Editing a nanobody against an acyl carrier protein

The target was an acyl carrier protein from Amycolatopsis, possibly a single domain of it: MSTTEEQVRTLLIEKLRVKPDALGADVTLEELSFDSLVLIELSLLLEKRFGIRLAEGELTGEHSIAGVAELVDGKEAAVR

The starting nanobody, numbered sequentially like the target: EVQLVESGGGLVQAGGSLRLSCAASGFPFSLYAMYWYRQAPGKEREWVAAIYKSGRTKYADSVKGRFTISRDNSKNTVYLQMNSLKPEDTAVYYCNVDIYPGFGGVLDYWGQGTQVTVSS

A model of the two together, with the target as the first chain:
């Protein structure tokens, strides 16, 4: 599990109160019962935590936890 | 009002089987992941299994291969088939759902629990 993936997992547990034992790298956000409002909330949390910008629709329910980490990593590499 | 009612617990000898049910009401059941947890005397409540709205399942290592979670959306019911039971499985088993209202944290609902006792 990457450092970014671990940080995303911690953010989900601590800020969104997701139960930690039900999380796996391949579980998707829509599988966790996240709707569009929760995805907006998560996007804002990710932007704040990682200092990145996410356009509307970049974070989707189809993302796994690992997929969110990959998205964040790509955005962090591009920030300058 | 969200309600979760577990049933099917009981006393069983080691190696035996039980099937737990959780009847759910008060929310759009088919849109939500459902969970089973258990709590043995003197221990913290621990996660057992998840079933997501997609039908995918995930299990704690301690029960993998022995327990099967399933759901029937037409009956608003989640099940836990428990095979090859061990004394260590003795616990109160709880059904759980989390509802995420957005920007307001989580609404965490639990049933009353059903006792499973596995004798050696």

All structures and outcomes here were computed rather than measured, so real binding may differ.

1. The first design made the edits L31T and Y100W in the nanobody. L31, in CDR1, had grazed the target's S33, while Y100, in CDR3, had rested against target V18 and F34. The pair was predicted to weaken binding, so the starting sequence remained the parent, the best design so far. T31 still only grazed S33. W100 kept the old contacts, added target S33 and V38, and hydrogen-bonded to the backbone of target L16. These extra contacts do not explain the loss.

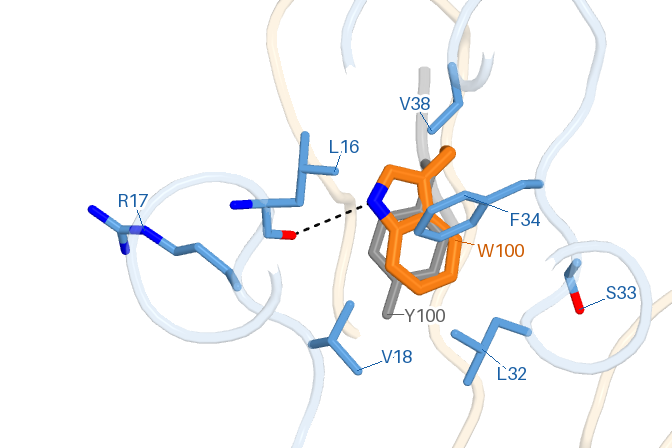
Y100W near target L16, V18, S33, F34 and V38, with the old side chain gray, the new one orange and target residues blue. These views use one predicted model apiece and draw its polar contacts as dashes; the text counts only contacts that most of the models share.

2. P101L replaced a CDR3 proline that had only brushed target L37. Predicted affinity was higher, and this design became the parent. The leucine lay lightly against target L37 and V38, hardly more contact than before. Proline restricts the backbone, so removing it may have let the loop settle better beside this hydrophobic patch.

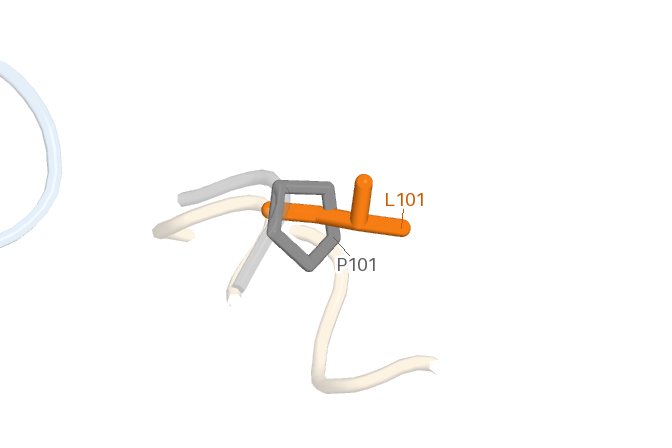
P101L, with no target residue close enough to be drawn.

3. L101I swapped that leucine, at the edge of target L37 and V38, for its isomer. The calculation disfavored it, and L101 stayed. I101 made no lasting contact, and the nanobody's F103 lost its packing against target I40, E41 and L44, although new hydrogen bonds appeared elsewhere. Isoleucine branches right next to the backbone, which may have shifted the loop and its phenylalanine.

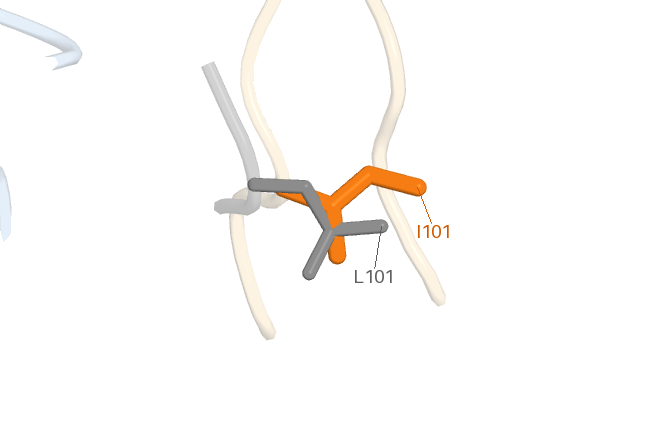
L101I, with no target residue near enough to appear.

4. Y32R, Y35D and G102S came together. Y32 had leaned on target S33, Y35 on target A22, and G102 had skimmed target V38 and E41. This design was predicted to bind more weakly and was dropped. R32 still met S33 and S102 packed against target L37, but D35 scarcely reached A22, and the nanobody's F103 came away from target L37 and I40. Lost aromatic packing is a plausible cause, though no single edit can be blamed.

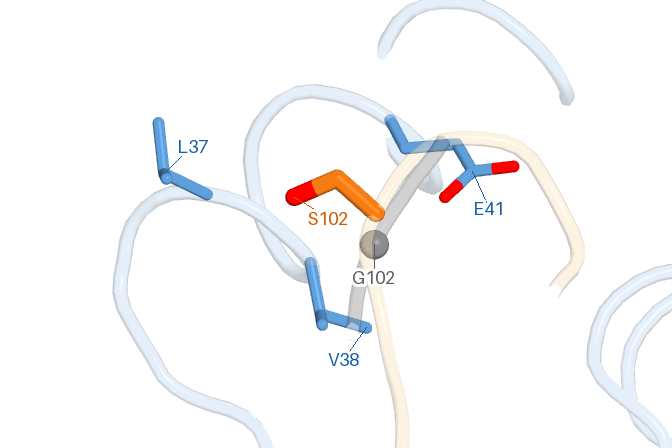
G102S beside target L37, V38 and E41.

5. K53R and K58V both changed CDR2 lysines. K53 had lain against target E30, and K58 had been marginally in touch with target G24, D26 and V27. The calculation favored the pair, and both were carried forward. R53 spanned target E30 and E31, while V58 just reached target A22. In the nanobody framework, Y37 gained a hydrogen bond to target D21 and W47 packed on A22, which Y35 let go. Arginine's broad, positive end may suit the neighboring glutamates, but the valine could also have contributed.

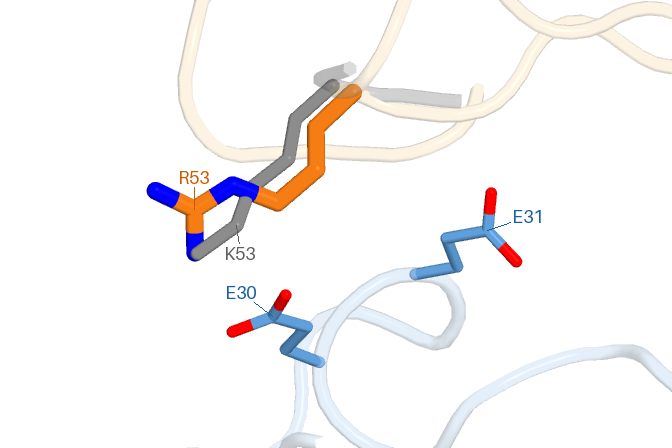
K53R next to target E30 and E31.

6. The next edits were A33T, R56L and D98S. A33 had hydrogen-bonded through its backbone to target S33. R56 had formed salt bridges with target D26 and E31, and D98 with target K19. Together the edits were predicted to strengthen binding, and all three entered the parent. Those salt bridges were gone, with L56 and S98 making only faint contact. However, T33 hydrogen-bonded to the backbone of target E31, the nanobody's R53 gained a backbone hydrogen bond to that residue, and its Y35 packed on K19. Exposed salt bridges often contribute little because water competes for the charges, so a closer fit may have outweighed them.

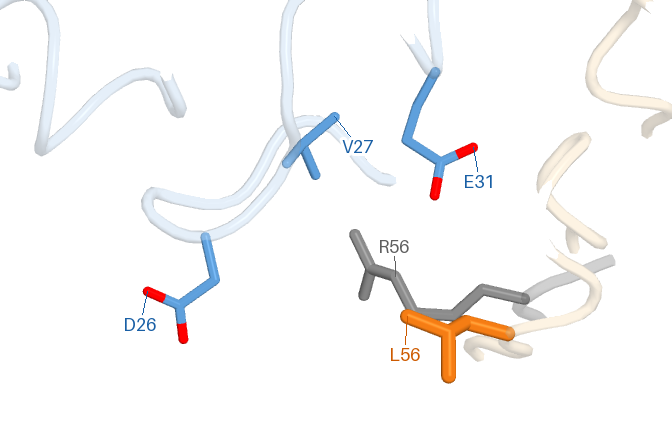
R56L with target D26, V27 and E31.

7. Y52S shortened a CDR2 tyrosine that had packed against target V27 and E31 and hydrogen-bonded to the backbone of target A22. Predicted affinity was far lower, and the tyrosine was kept. The model could no longer place the nanobody with confidence. Serine retains a hydroxyl but has neither the ring's surface nor its reach, so the edit probably removed an anchor.

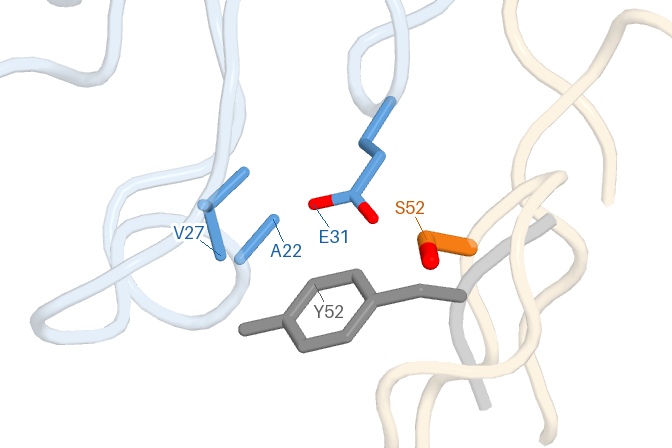
Y52S with target A22, V27 and E31.

8. S54D was paired with F103Y. S54 had hydrogen-bonded to target E31, while F103 had packed on target L37 and E41, with a backbone hydrogen bond to the latter. The calculation strongly disfavored this design, leaving the parent unchanged. D54 put a negative charge beside E31 and lost serine's hydrogen bonds, and the nanobody's R53 loosened its hold on target E30 and E31. Y103 kept the packing but lost the backbone bond. Disruption at either site could have been responsible.

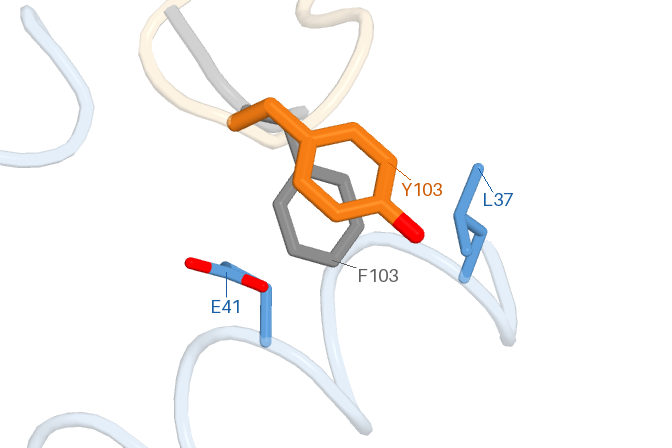
F103Y against target L37 and E41.

9. This design combined L31D and Y100H. In the parent, L31 made a backbone hydrogen bond to target S33, and Y100 packed on target V18 and F34 while bonding to the backbone of target K19. The edits were expected to hurt and were not kept. D31 preserved its backbone bond. H100 still met V18 and F34 but bonded to the backbone of target L16 and R17 instead, and the nanobody's N96 lost its hydrogen bond to K19. The smaller, more polar ring may have fitted this site less well.

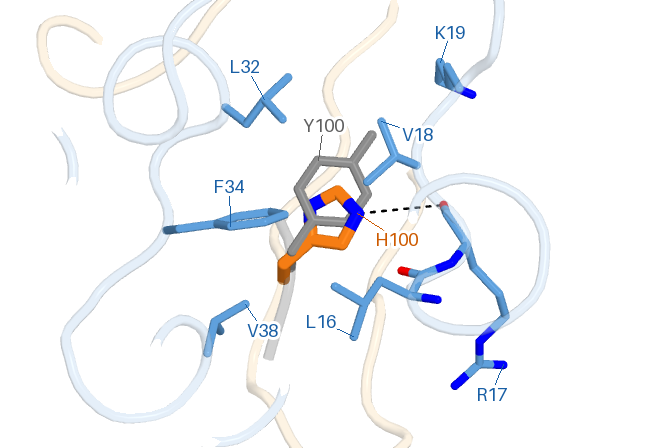
Y100H among target L16, R17, V18, K19 and F34.

10. R53A and D108I each removed a charge. R53 had covered target E30 and E31, and D108, in CDR3, had made a salt bridge with target K19. The design was predicted to bind much more weakly and was discarded. No reliable arrangement of the complex emerged. Giving up contacts at both the glutamates and the lysine was probably too much, though their separate costs are unknown.

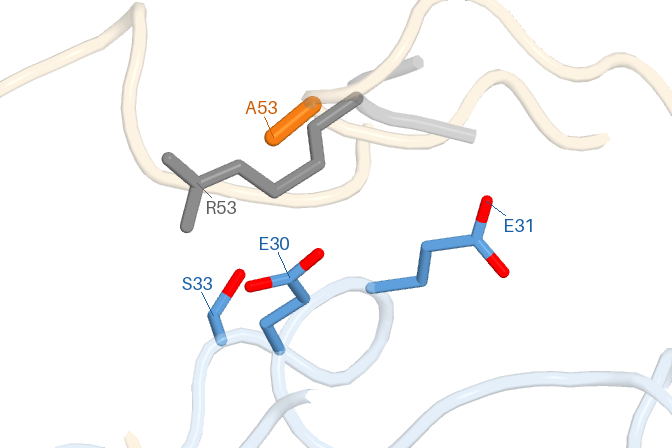
R53A near target E30, E31 and S33.

11. Y32F, S54E and G104K were tried together. Y32 had rested on target S33, S54 had hydrogen-bonded to target E31, and G104 had made a backbone hydrogen bond to target R17. Predicted affinity was about the same, and the parent stayed. F32 preserved the packing, while K104 had no stable contact. E54 sat near the like charges of target E30 and E31, yet packed on E31 and kept the backbone bond. New packing by the nanobody's Y100 and F103 may have offset the losses. An acid at position 54 was therefore not always costly.

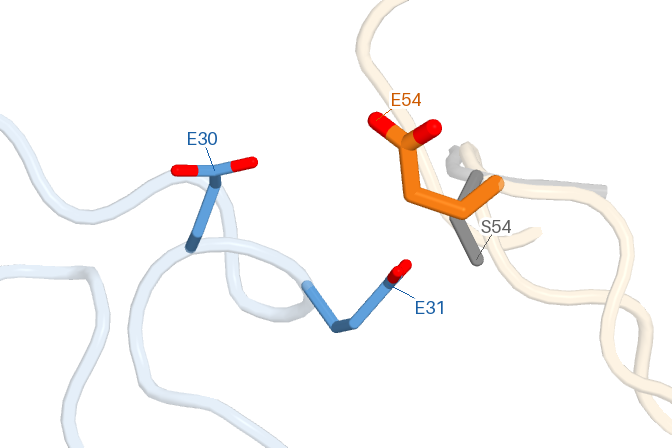
S54E beside target E30 and E31.

12. L31R, L101F and G104T changed both CDR1 and CDR3. L31 and G104 had made backbone hydrogen bonds to target S33 and R17, respectively, and L101 had brushed target L37 and V38. This combination was expected to hurt badly, and it was set aside. R31 kept its bond, but F101 only grazed V38, T104 lost touch with the target, and the nanobody's R53 slipped off target E30. The bulkier CDR3 residues may have distorted the loop, though the contacts hardly account for so large a drop.

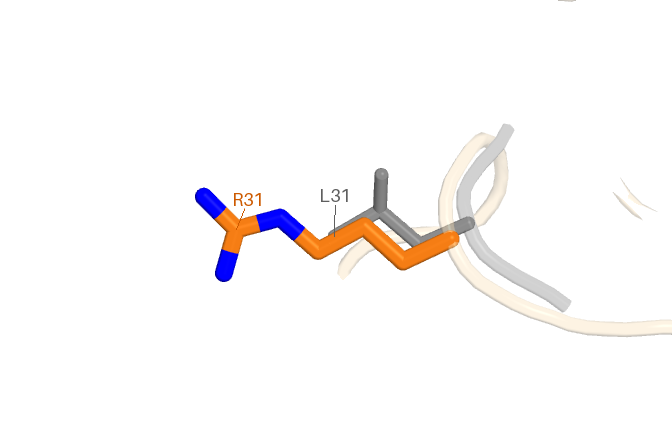
L31R, with no target residue within drawing distance.

13. Next came Y52F, N96E and G104W. Y52's hydroxyl had bonded to the backbone of target A22, N96 had hydrogen-bonded to target K19, and G104 to target R17. Predicted affinity was lower, so none was retained. F52 still packed on target V27 and E31 but could not make the hydrogen bond, and W104 found no consistent partner. E96 formed a salt bridge with K19, which apparently did not make up for the other changes.

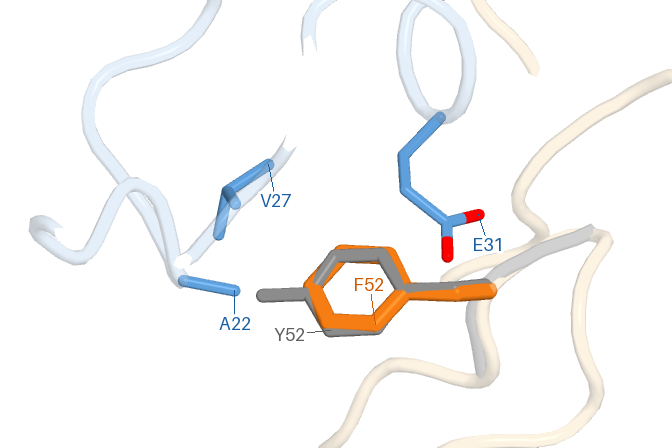
Y52F with target A22, V27 and E31.

14. Y52F returned alongside T33H and F103Y. T33 and Y52 had hydrogen-bonded to the target backbone at E31 and A22, respectively, and F103 had lain against target L37 and E41. The calculation heavily disfavored the trio, and the parent stood. The binding position became too uncertain to read contacts from. Removing the tyrosine hydroxyl while crowding position 33 with a ring may have unseated the nanobody, although F103Y could also have played a part.

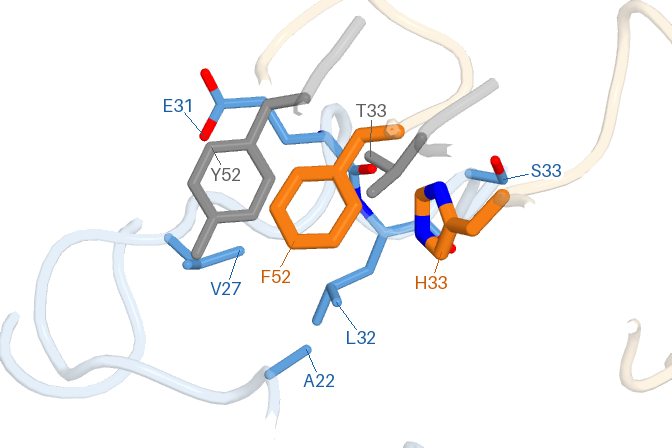
Y52F and T33H near target A22, V27, E31, L32 and S33.

15. S54V alone replaced the serine that had hydrogen-bonded to target E31 through both side chain and backbone. It was predicted to weaken binding, and serine was retained. V54 kept the backbone bond and packed against E31, but had no hydroxyl to offer. With this parent otherwise unchanged, a small polar group seemed to suit the glutamate better than a hydrophobic one.

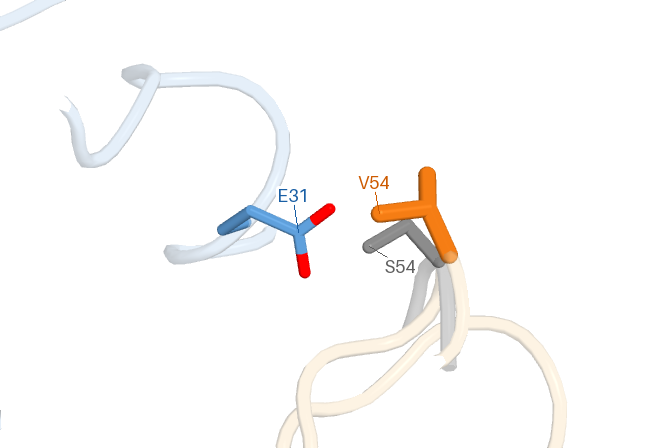
S54V next to target E31.

16. This design carried L56F, Y100L and F103N. L56 had skimmed target E31, Y100 had engaged target V18, K19 and F34, and F103 had packed on target L37 and E41. It was predicted to bind more weakly and went no further. F56 made no sustained contact. L100 packed on target V18, F34 and V38 but lost the bond to the K19 backbone, while N103 kept only its backbone bond to E41. Removing both CDR3 rings probably cost useful surface and hydrogen bonding.

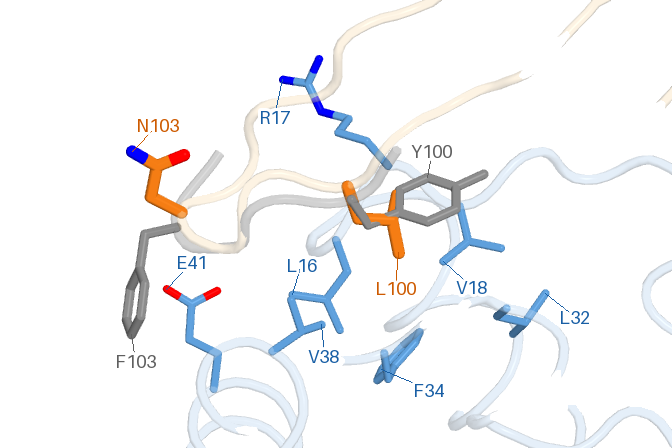
Y100L and F103N with target V18, F34, V38 and E41.

17. L56D was combined with Y100W. L56 had sat at the fringe of target E31, and Y100 had packed on target V18 and F34 and bonded to the K19 backbone. Predicted affinity was much lower, so the parent was kept. D56 brought a like charge close to E31, and the nanobody's R53 and S54 lost their backbone bonds to that glutamate. W100 kept the packing but bonded to target L16 instead. Repulsion may have displaced CDR2, though tryptophan had also featured in the disfavored design 1.

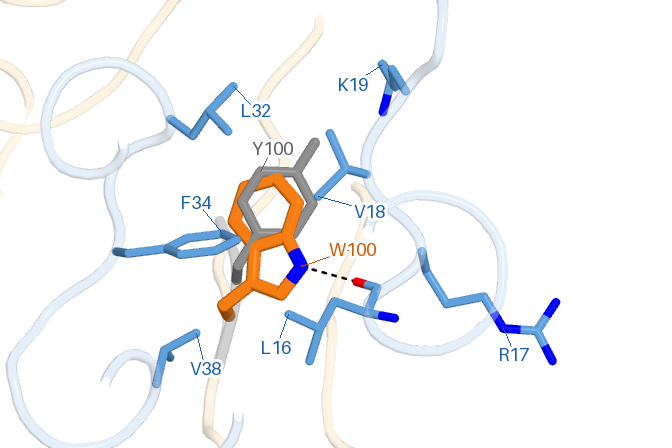
Y100W among target L16, V18, K19 and F34.

18. R53N replaced the arginine that had stretched across target E30 and E31 and made a backbone hydrogen bond to E31. This single edit was expected to hurt severely, and R53 stayed. N53 bonded to the E30 backbone but lost the packing, and the nanobody's S54 lost its backbone bond to E31. Together with the lysine and alanine versions, this suggested that the site favors a long, positive side chain.

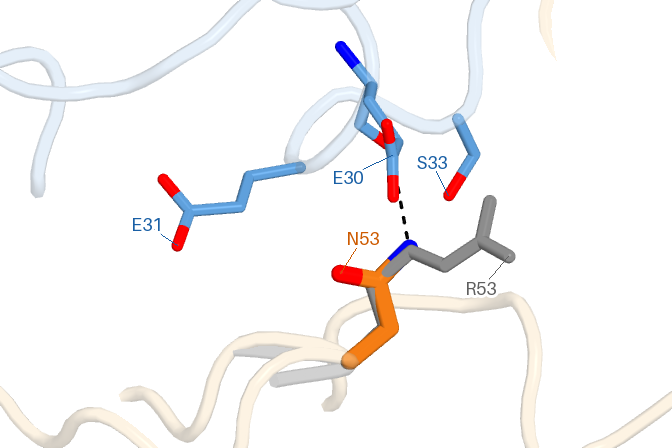
R53N near target E30, E31 and S33.

19. Y32R was paired with N96Y. Y32 had leaned on target S33, and N96 had hydrogen-bonded to target K19. The calculation strongly disfavored them, and neither was adopted. Both contacts survived, and Y96 also packed on K19. However, the nanobody's Y100 moved off target V18 toward K15, L16 and R17, its Y37 lost packing on target D21, and its R53 lost the backbone bond to target E31. The edits seemed to fit locally while disturbing the wider interface.

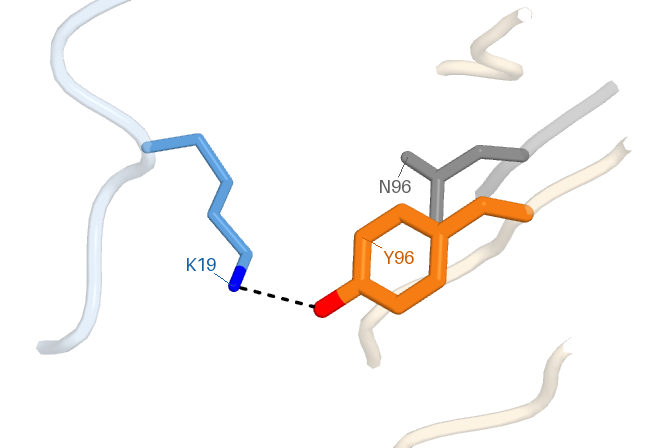
N96Y beside target K19.

The best design overall was design 6, carrying A33T, K53R, R56L, K58V, D98S and P101L. It was predicted to bind far more tightly than the start, with a confidently modelled interface.

Its sequence: EVQLVESGGGLVQAGGSLRLSCAASGFPFSLYTMYWYRQAPGKEREWVAAIYRSGLTVYADSVKGRFTISRDNSKNTVYLQMNSLKPEDTAVYYCNVSIYLGFGGVLDYWGQGTQVTVSS

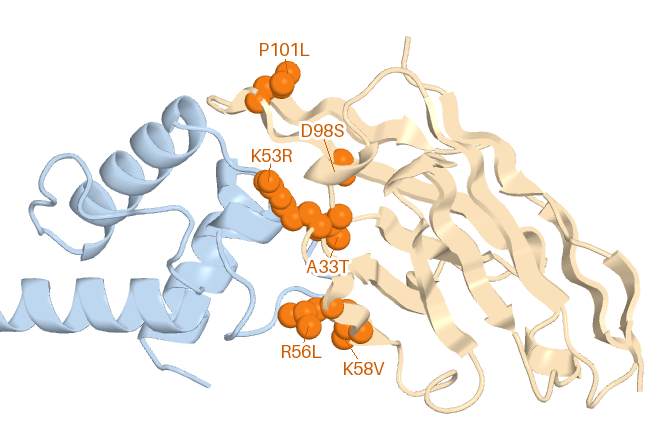
The final complex, with the target pale blue, the nanobody pale orange and side chains that differ from the start as orange spheres.

Around target A22, V27, E30 and E31, the predictions favor a nanobody with tyrosine at 52, arginine at 53 and a small hydrogen-bonding residue at 54. Single edits support each of these, with the largest predicted losses from shortening 52 or 53. T33 also bonds to the E31 backbone, though its benefit was never isolated.

Target K19 is held by the nanobody's Y35, N96 and D108, while framework Y37 and W47 cover target D21. In CDR3, the predictions favor leucine at 101 and, on evidence from combined edits, tyrosine at 100 against target V18 and F34 and phenylalanine at 103 against target L37 and E41. Glycine at 104 preserves a backbone bond to target R17 that every replacement lost.

The predictions argue against proline or isoleucine at 101 and, less firmly, against arginine at 32 or aspartate at 54 or 56, beside the target's glutamates. Extra contacts or salt bridges were no guarantee of tighter predicted binding, so an edit is best judged by whether the rest of the interface stays in place.